Substitutions in an antibody Fv against a Hymenobacter DUF7668 domain-containing protein

The target, a DUF7668 domain-containing protein from Hymenobacter: MHGFNKKQVSATIQHIVHLLSSGGLEQVLQGGKPSRCATEDLNAVLAEHGQRFTLPAKAPKTYLTHGEGESAELYADIRLCVDGGPSDLVLRCTLFAEHNAGHYAYRVEDLLAP

The starting Fv: VH: QVQLQESGPGLVKPSETLSLTCTVSGFSSKIYGVHWVRQAPGKGLEWLGVIRDPRYRYYNTPFTSRLTISVDTSKNQFSLKLSSVTAADTAVYYCARLGLNGDIHWGQGTLVTVSS VL: EIVLTQSPDFQSVTPKEKVTITCRASQSVDDDLHWYQQKPDQSPKLLIKHASTLQSGIPSRFSGSGSGTDFTLTINSLEAEDAATYYCQQRDSRLWTFGQGTKLEIK

The two are predicted to dock like this:
Amino acid sequence: MHGFNKKQVSATIQHIVHLLSSGGLEQVLQGGKPSRCATEDLNAVLAEHGQRFTLPAKAPKTYLTHGEGESAELYADIRLCVDGGPSDLVLRCTLFAEHNAGHYAYRVEDLLAP
Amino acid sequence: QVQLQESGPGLVKPSETLSLTCTVSGFSSKIYGVHWVRQAPGKGLEWLGVIRDPRYRYYNTPFTSRLTISVDTSKNQFSLKLSSVTAADTAVYYCARLGLNGDIHWGQGTLVTVSS
Amino acid sequence: EIVLTQSPDFQSVTPKEKVTITCRASQSVDDDLHWYQQKPDQSPKLLIKHASTLQSGIPSRFSGSGSGTDFTLTINSLEAEDAATYYCQQRDSRLWTFGQGTKLEIK
């Protein structure tokens, strides 16, 4: 993870998942950089399935990929928990190598059912 | 109700390109990805790849040079192209969509035979 | 790539007997291991999801167990209709893999 501290990456992911579980997509979007995601499309996924995001018992399972962008970026695919259990739903975020209050800045890119 | 339907020619000549379409309904092709899986006669299941959009597109390693998977969200259609086919590519081809709680919906499958 | 190895490849079994099929992953897949039944000329049918959760509509004689690398599908009292091929599948990575399959036949 070039330019990224593992502890701070983990703190960022936990922050994102906490916002999602406490305030849904709106709160996680509000807490991040402006997103090009159509909020209506993302909410349609949740409404169709009647699901509520929950905190995982352990650290969220996350797949990390370094970006090829202009600045150091880290792509995080975060496996979500819904309705108190495991889920195949993935939140895709970009993390930016800039400092914020104990975590990296992020942008929500997508909500996937891979 | 989630539905997936594979379609395409049943016979393809060696060295040509196999082209298949998966037409979907009951879910948004802008949000959910579709997986392609094949099964040669008498053989096991082989995962080919997944696409939701160009930024969420992954292929099984042996197929990276020959396989293209794409989506047209305006038509609710996912497409598969496999180039330079041989008899080893004869199989039933399935598309499938993974749900949120581990549920999965499969198409009925379509047999493609590669033969002269 | 995560390789799944099933055992046995084939088993001829008597009705009412208990049948056990194993699946071993080349690296941990946590509980993201799923079991399918497939009959000739049909799409695969999901039996067990996330190692041990029985899919809706599947008879309770089917059960799954395990985590990490070692997984088991159990049919507690085999019915004639259970003659089929069974596959394990992992979804822990963005790249799916399937086991090679286990064919069950009725004696």

HC and LC mark the antibody's heavy and light chains, each numbered sequentially rather than by an antibody scheme. The target's site combines a nonpolar end segment (Leu112, Ala113, Pro114), helical residues including Val45 and His49, and many charged side chains, among them Lys61, Asp77, Arg79, Asp88, Arg92 and Asp110. Every structure and binding verdict here is computed, not measured. Each step modifies the reference, the best design so far.

Step 1. Q: Is HC Tyr56 to Phe with LC Arg94 to Lys positive, negative or null for affinity? A: Strongly negative, by prediction. In the reference, HC Tyr56 rests against target Arg92, Leu112 and Pro114, while LC Arg94 touches target Tyr63 and pairs with Asp77. Removing a hydroxyl and exchanging one cation for another look conservative, yet the variant has no reliable modelled placement.

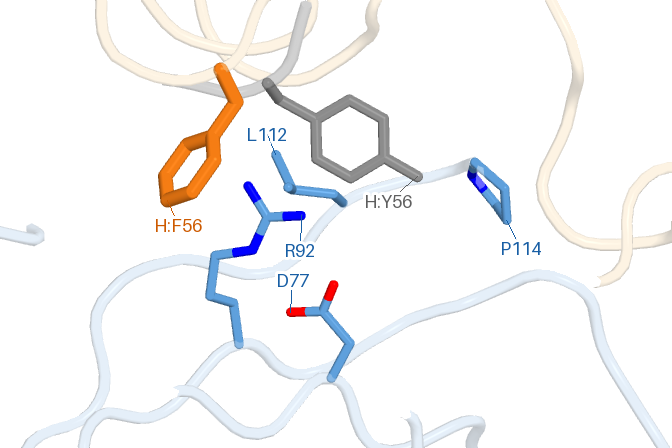
HC Tyr56 to Phe near target Arg92, Leu112 and Pro114, with the old side chain gray, the new one orange and target residues blue. In every panel, a dashed line is a polar contact in that particular model; a bond that most other predictions lack is treated as absent in the text.

Step 2. Q: Does HC Leu98 to Phe with LC Arg91 to Tyr lose or gain affinity? A: It loses predicted affinity. Both original residues meet target Asp88, the leucine by packing and the arginine through a salt bridge. Two neutral rings may suit that carboxylate poorly, though their positions are uncertain.

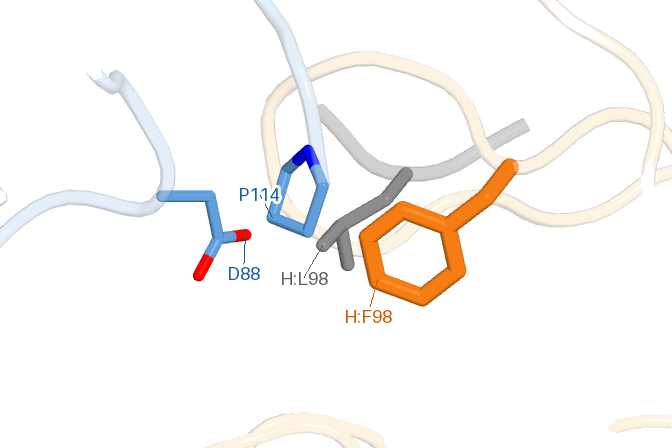
HC Leu98 to Phe beside target Asp88 and Pro114.

Step 3. Q: What would you expect from HC Tyr32 to Val with LC Asp92 to Ala? A: Expect much weaker binding. The tyrosine lies against target Ala113, and the aspartate forms a salt bridge with target Lys61. No dependable complex emerges, but alanine cannot supply the charge, and valine may lack the ring's reach.

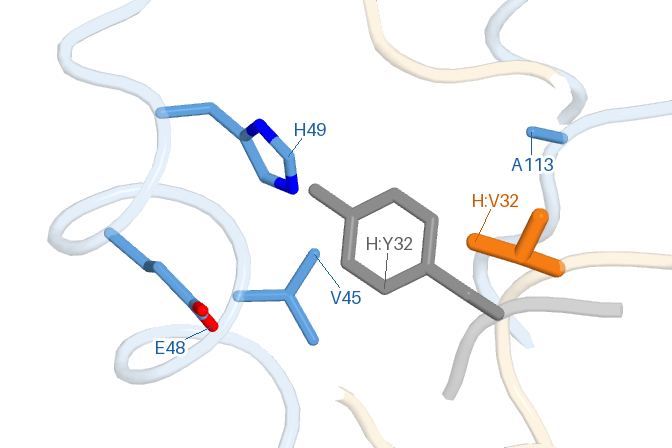
HC Tyr32 to Val with target Val45, Glu48, His49 and Ala113.

Step 4. Q: If we introduce HC Ser29 to Leu and LC Arg94 to Tyr, does binding go down? A: No, it is predicted to hold about steady, and the reference stays. LC Tyr94 keeps the contact with target Tyr63 and replaces the Asp77 salt bridge with packing and a hydrogen bond. It also removes a positive charge near target Arg92, which may compensate. HC residue 29 makes no lasting target contact in either form.

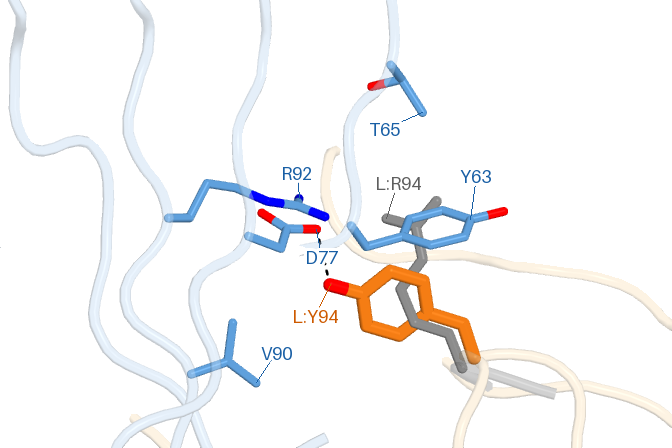
LC Arg94 to Tyr among target Tyr63, Asp77 and Arg92.

Step 5. Q: Consider HC Tyr32 to Asp with HC Tyr56 to Arg: worth it? A: Probably not; binding is predicted to fall sharply. Both rings cover the target's nonpolar end segment. The variant cannot be placed with confidence, plausibly because charges suit that surface badly and the new arginine would approach target Arg92.

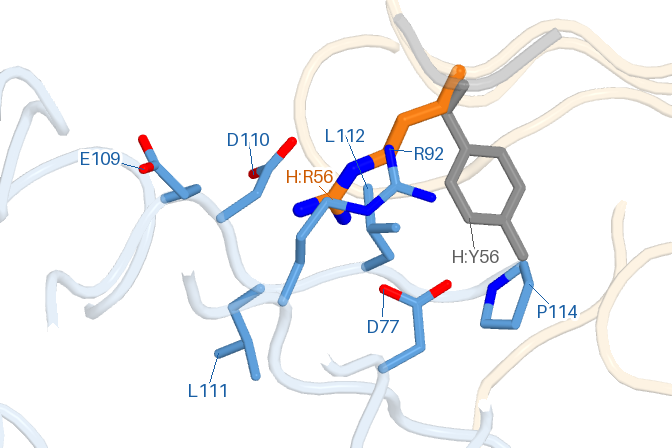
HC Tyr56 to Arg, overlaid on the reference pose, near target Arg92, Leu112 and Pro114.

Step 6. Q: How would you rate HC Ile31 to Tyr with LC Leu95 to Ser for affinity? A: Very negative, the prediction says. HC Ile31 packs against target Val45, where a larger ring may not fit. LC Leu95 has no steady target contact but could support its own loop. Without a trustworthy pose, both explanations remain guesses.

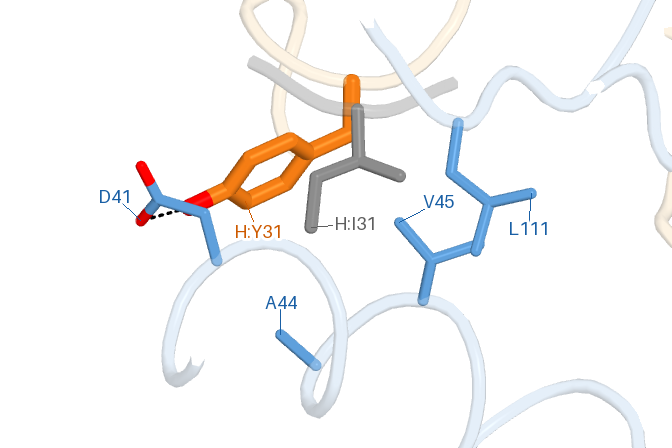
HC Ile31 to Tyr near target Asp41, Ala44, Val45 and Leu111.

Step 7. Q: Is affinity gained or lost with HC Tyr58 to Lys and LC Arg94 to Phe? A: A large loss is predicted, with no clear binding geometry. HC Tyr58 hydrogen-bonds to target Arg92, which lysine might repel. Phenylalanine, meanwhile, cannot offer target Asp77 the polar partner that arginine does, or that tyrosine does in step 4.

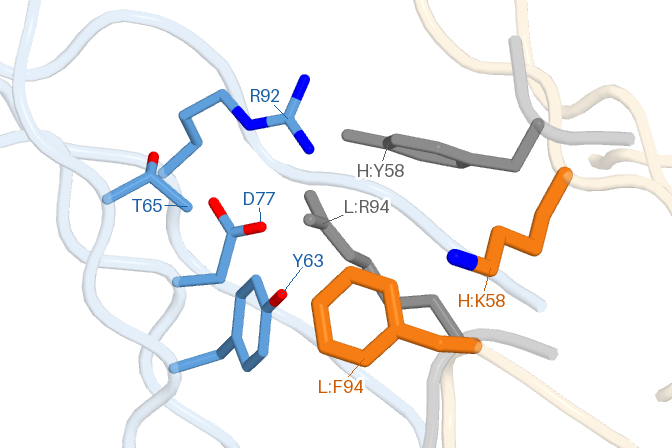
LC Arg94 to Phe and HC Tyr58 to Lys with target Tyr63, Asp77 and Arg92.

Step 8. Q: What should happen with HC His35 to Ile and LC Asp30 to Tyr? A: Expect far weaker binding. The histidine hydrogen-bonds to the backbone of target Pro114, and the aspartate pairs with target Lys61. The new contacts are unresolved, but neither replacement can reproduce those interactions, which may explain the loss.

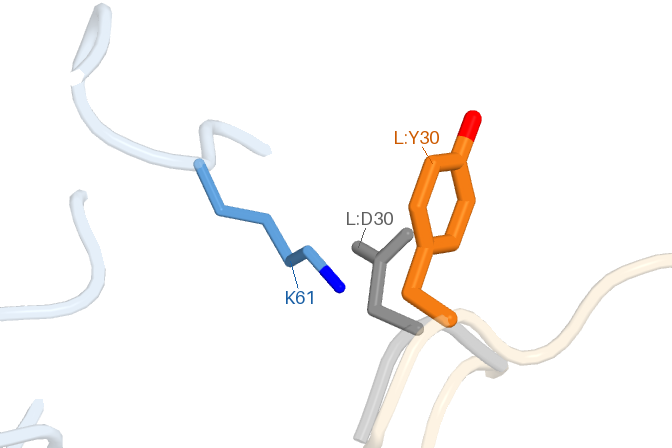
LC Asp30 to Tyr, overlaid on the reference pose, beside target Lys61.

Step 9. Q: With LC Asp32 to Glu and LC Asp92 to Tyr, does binding go down? A: Yes, predicted binding drops steeply, and the pose is uncertain. These aspartates pair with target Arg79 and Lys61, respectively. Tyrosine gives up one charge, while the longer glutamate could misplace the other, which already lies near the target's acidic Asp88.

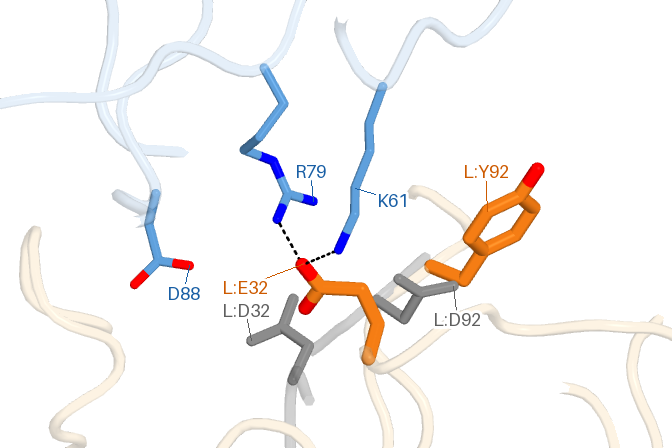
LC Asp32 to Glu and LC Asp92 to Tyr with target Lys61, Arg79 and Asp88.

Step 10. Q: Is HC Arg55 to Phe with LC Arg94 to Ile worth making? A: Probably not; a large fall in binding is predicted. HC Arg55 bonds to target Arg92 through its backbone, so its side chain's role is unclear. Isoleucine would leave target Asp77 without its salt bridge, a possible cost, though no reliable structure shows it.

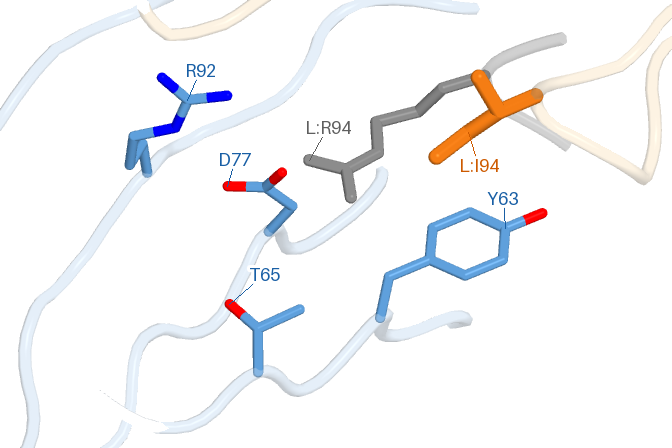
LC Arg94 to Ile near target Tyr63, Thr65, Asp77 and Arg92.

Step 11. Q: Positive, negative or null for HC Tyr32 to Lys with HC Gly102 to Arg? A: Heavily negative for predicted affinity, with no settled placement. The ring against target Ala113 is removed. The glycine's backbone bonds to target Asp88, and a bulky arginine may distort that loop despite its complementary charge.

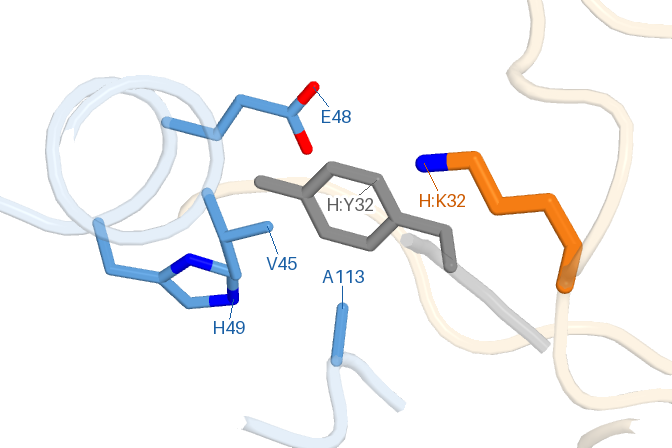
HC Tyr32 to Lys with target Val45, Glu48, His49 and Ala113.

Step 12. Q: Does HC Ser29 to Leu with HC Gly33 to Ala lose or gain affinity? A: It gains predicted affinity and becomes the reference. HC Ala33 keeps the backbone hydrogen bond to target Ala113 and adds packing against Pro114, suggesting that its methyl fills a small gap. HC Leu29 stays off the target, and HC Tyr56 stops packing against target Arg92. Alanine offers the more visible explanation, but it is not tested alone.

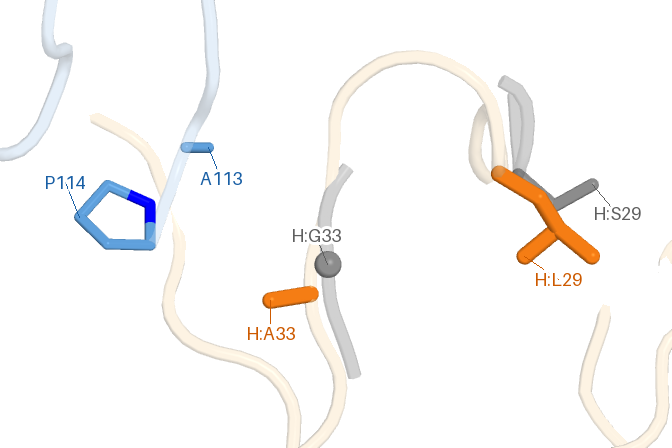
HC Gly33 to Ala and HC Ser29 to Leu with target Ala113 and Pro114.

Step 13. Q: What would you expect of HC Ile104 to Pro with LC Trp96 to Val? A: Expect stronger binding; both substitutions carry forward. Neither position steadily touches the target, before or after. However, HC Leu100 trades target His49 for packing and a backbone hydrogen bond at Asp88, while HC Leu98 leaves target Asp88 and Pro114. The benefit may come indirectly, from reshaping the third heavy-chain binding loop.

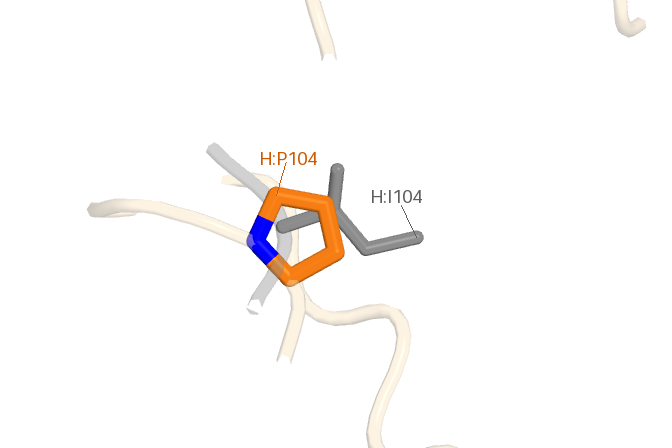
HC Ile104 to Pro, with no target residue near enough to draw.

Step 14. Q: If we now introduce HC Tyr56 to His and LC Arg94 to Lys, does binding go down? A: Yes, modelled binding drops a long way. Histidine hydrogen-bonds to target Arg92 but loses tyrosine's packing there and on Leu112 and Pro114. Lysine only grazes target Thr65, whereas arginine packs and hydrogen-bonds with Tyr63. HC Ala33 also loses its contacts, so a looser hold on the end segment may outweigh new bonds elsewhere.

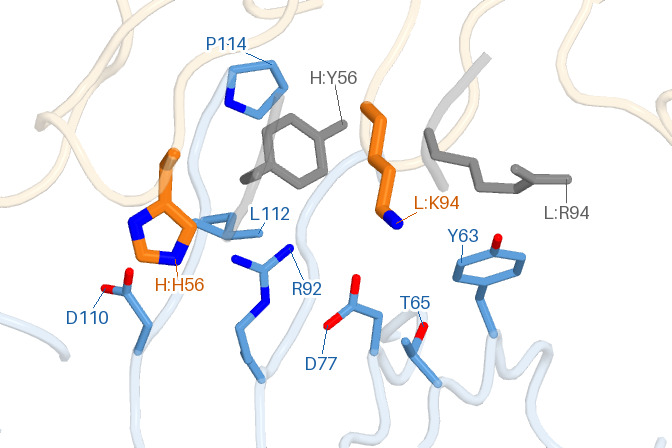
HC Tyr56 to His and LC Arg94 to Lys with target Tyr63, Thr65, Arg92, Leu112 and Pro114.

Step 15. Q: How about HC Ala33 to Trp with LC Arg91 to Ile: worth it? A: Probably not; binding is predicted to fall. Tryptophan keeps the backbone bond to target Ala113 and spreads across Leu112 to Pro114, but isoleucine forfeits arginine's hydrogen bond to the Pro114 backbone. The antibody also shifts on the target. Either the added bulk or the missing bond could be responsible.

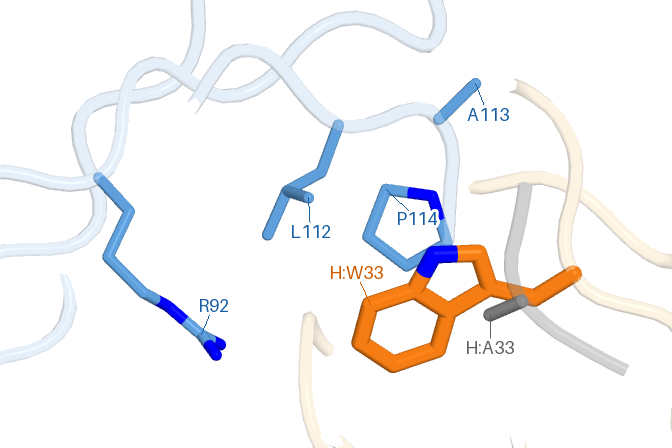
HC Ala33 to Trp near target Arg92, Leu112, Ala113 and Pro114.

Step 16. Q: How does HC His35 to Leu with HC Leu100 to Asn rate for affinity? A: Strongly negative, as computed. HC His35 now only brushes target Pro114, whereas HC Leu100 packs against target Asp88 and bonds to it through its backbone. The variant finds no convincing pose. Asparagine may sacrifice that packing, or the histidine may have a structural role.

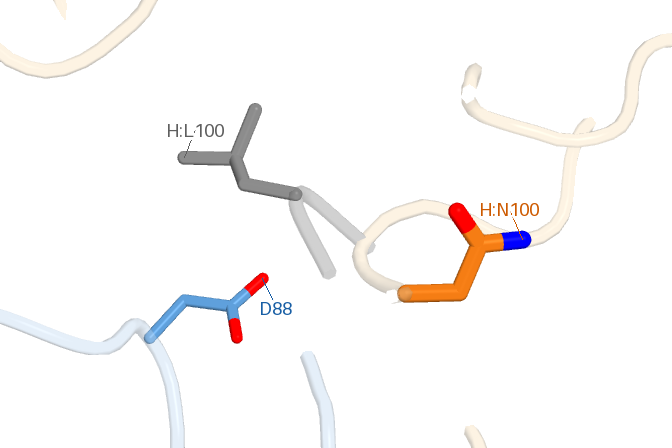
HC Leu100 to Asn, overlaid on the reference pose, beside target Asp88.

Step 17. Q: Is affinity lost or gained with HC Arg57 to Leu and LC Gln55 to Glu? A: A gain is predicted, making this the reference. Neither position holds a target contact in either design. Elsewhere, HC Tyr32 moves its hydrogen bond from target Glu48 to His49, and HC Ile31 gains packing on target Glu48. Like-charge encounters also disappear, between HC Arg52 and target Arg92 and between HC Asp53 and target Asp110. These shifts may help, but the contacts do not reveal how the substitutions cause them.

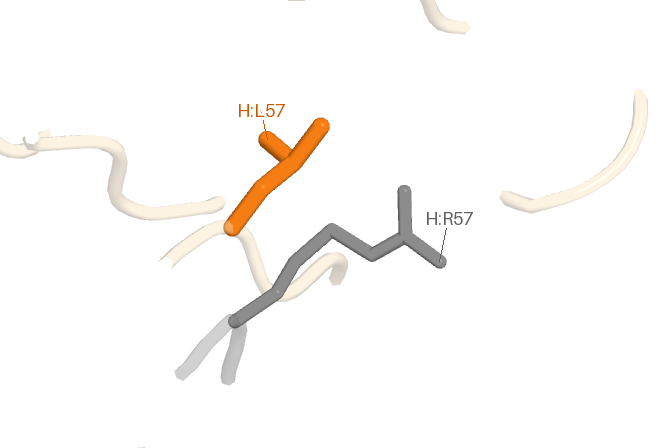
HC Arg57 to Leu, with no target residue within drawing range.

The best design is that of step 17, predicted to bind far better than the start. It carries HC Ser29 to Leu, Gly33 to Ala, Arg57 to Leu and Ile104 to Pro, plus LC Gln55 to Glu and Trp96 to Val.

Its sequence: VH: QVQLQESGPGLVKPSETLSLTCTVSGFSLKIYAVHWVRQAPGKGLEWLGVIRDPRYLYYNTPFTSRLTISVDTSKNQFSLKLSSVTAADTAVYYCARLGLNGDPHWGQGTLVTVSS VL: EIVLTQSPDFQSVTPKEKVTITCRASQSVDDDLHWYQQKPDQSPKLLIKHASTLESGIPSRFSGSGSGTDFTLTINSLEAEDAATYYCQQRDSRLVTFGQGTKLEIK

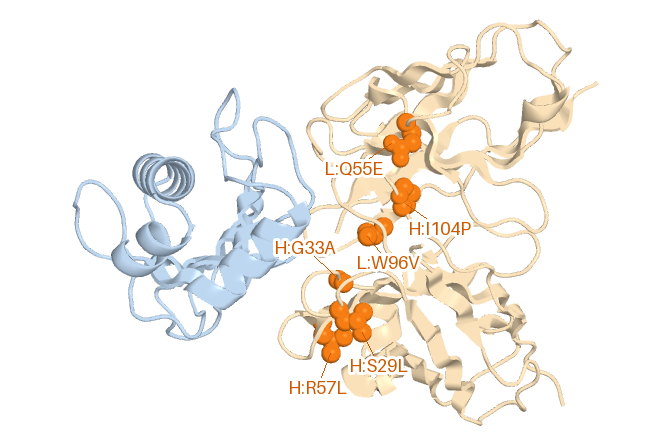
The whole final complex, with the target pale blue, the binder pale orange and side chains that differ from the start as orange spheres.

What, then, does this target want? The predictions favor close packing around its end segment, with tyrosines at HC 32 and 56 and a small alanine at HC 33. They favor nonpolar side chains at HC Ile31, against target Val45, and HC Leu100, whose backbone also bonds to target Asp88. Polar partners surround these contacts: HC Arg52 for target Asp110, HC Tyr58 for target Arg92, LC Arg91 for the target's Pro114 backbone, and LC Asp31 and Asp32 for the basic patch of target Lys61 and Arg79. At LC 94, arginine or possibly tyrosine suits target Tyr63.

The predictions disfavor pairs that replace the interface tyrosines, remove light-chain acids or give up LC Arg91, although paired substitutions leave individual blame uncertain. They favor keeping the established contact residues while adding modest packing and adjusting positions that do not themselves touch the target.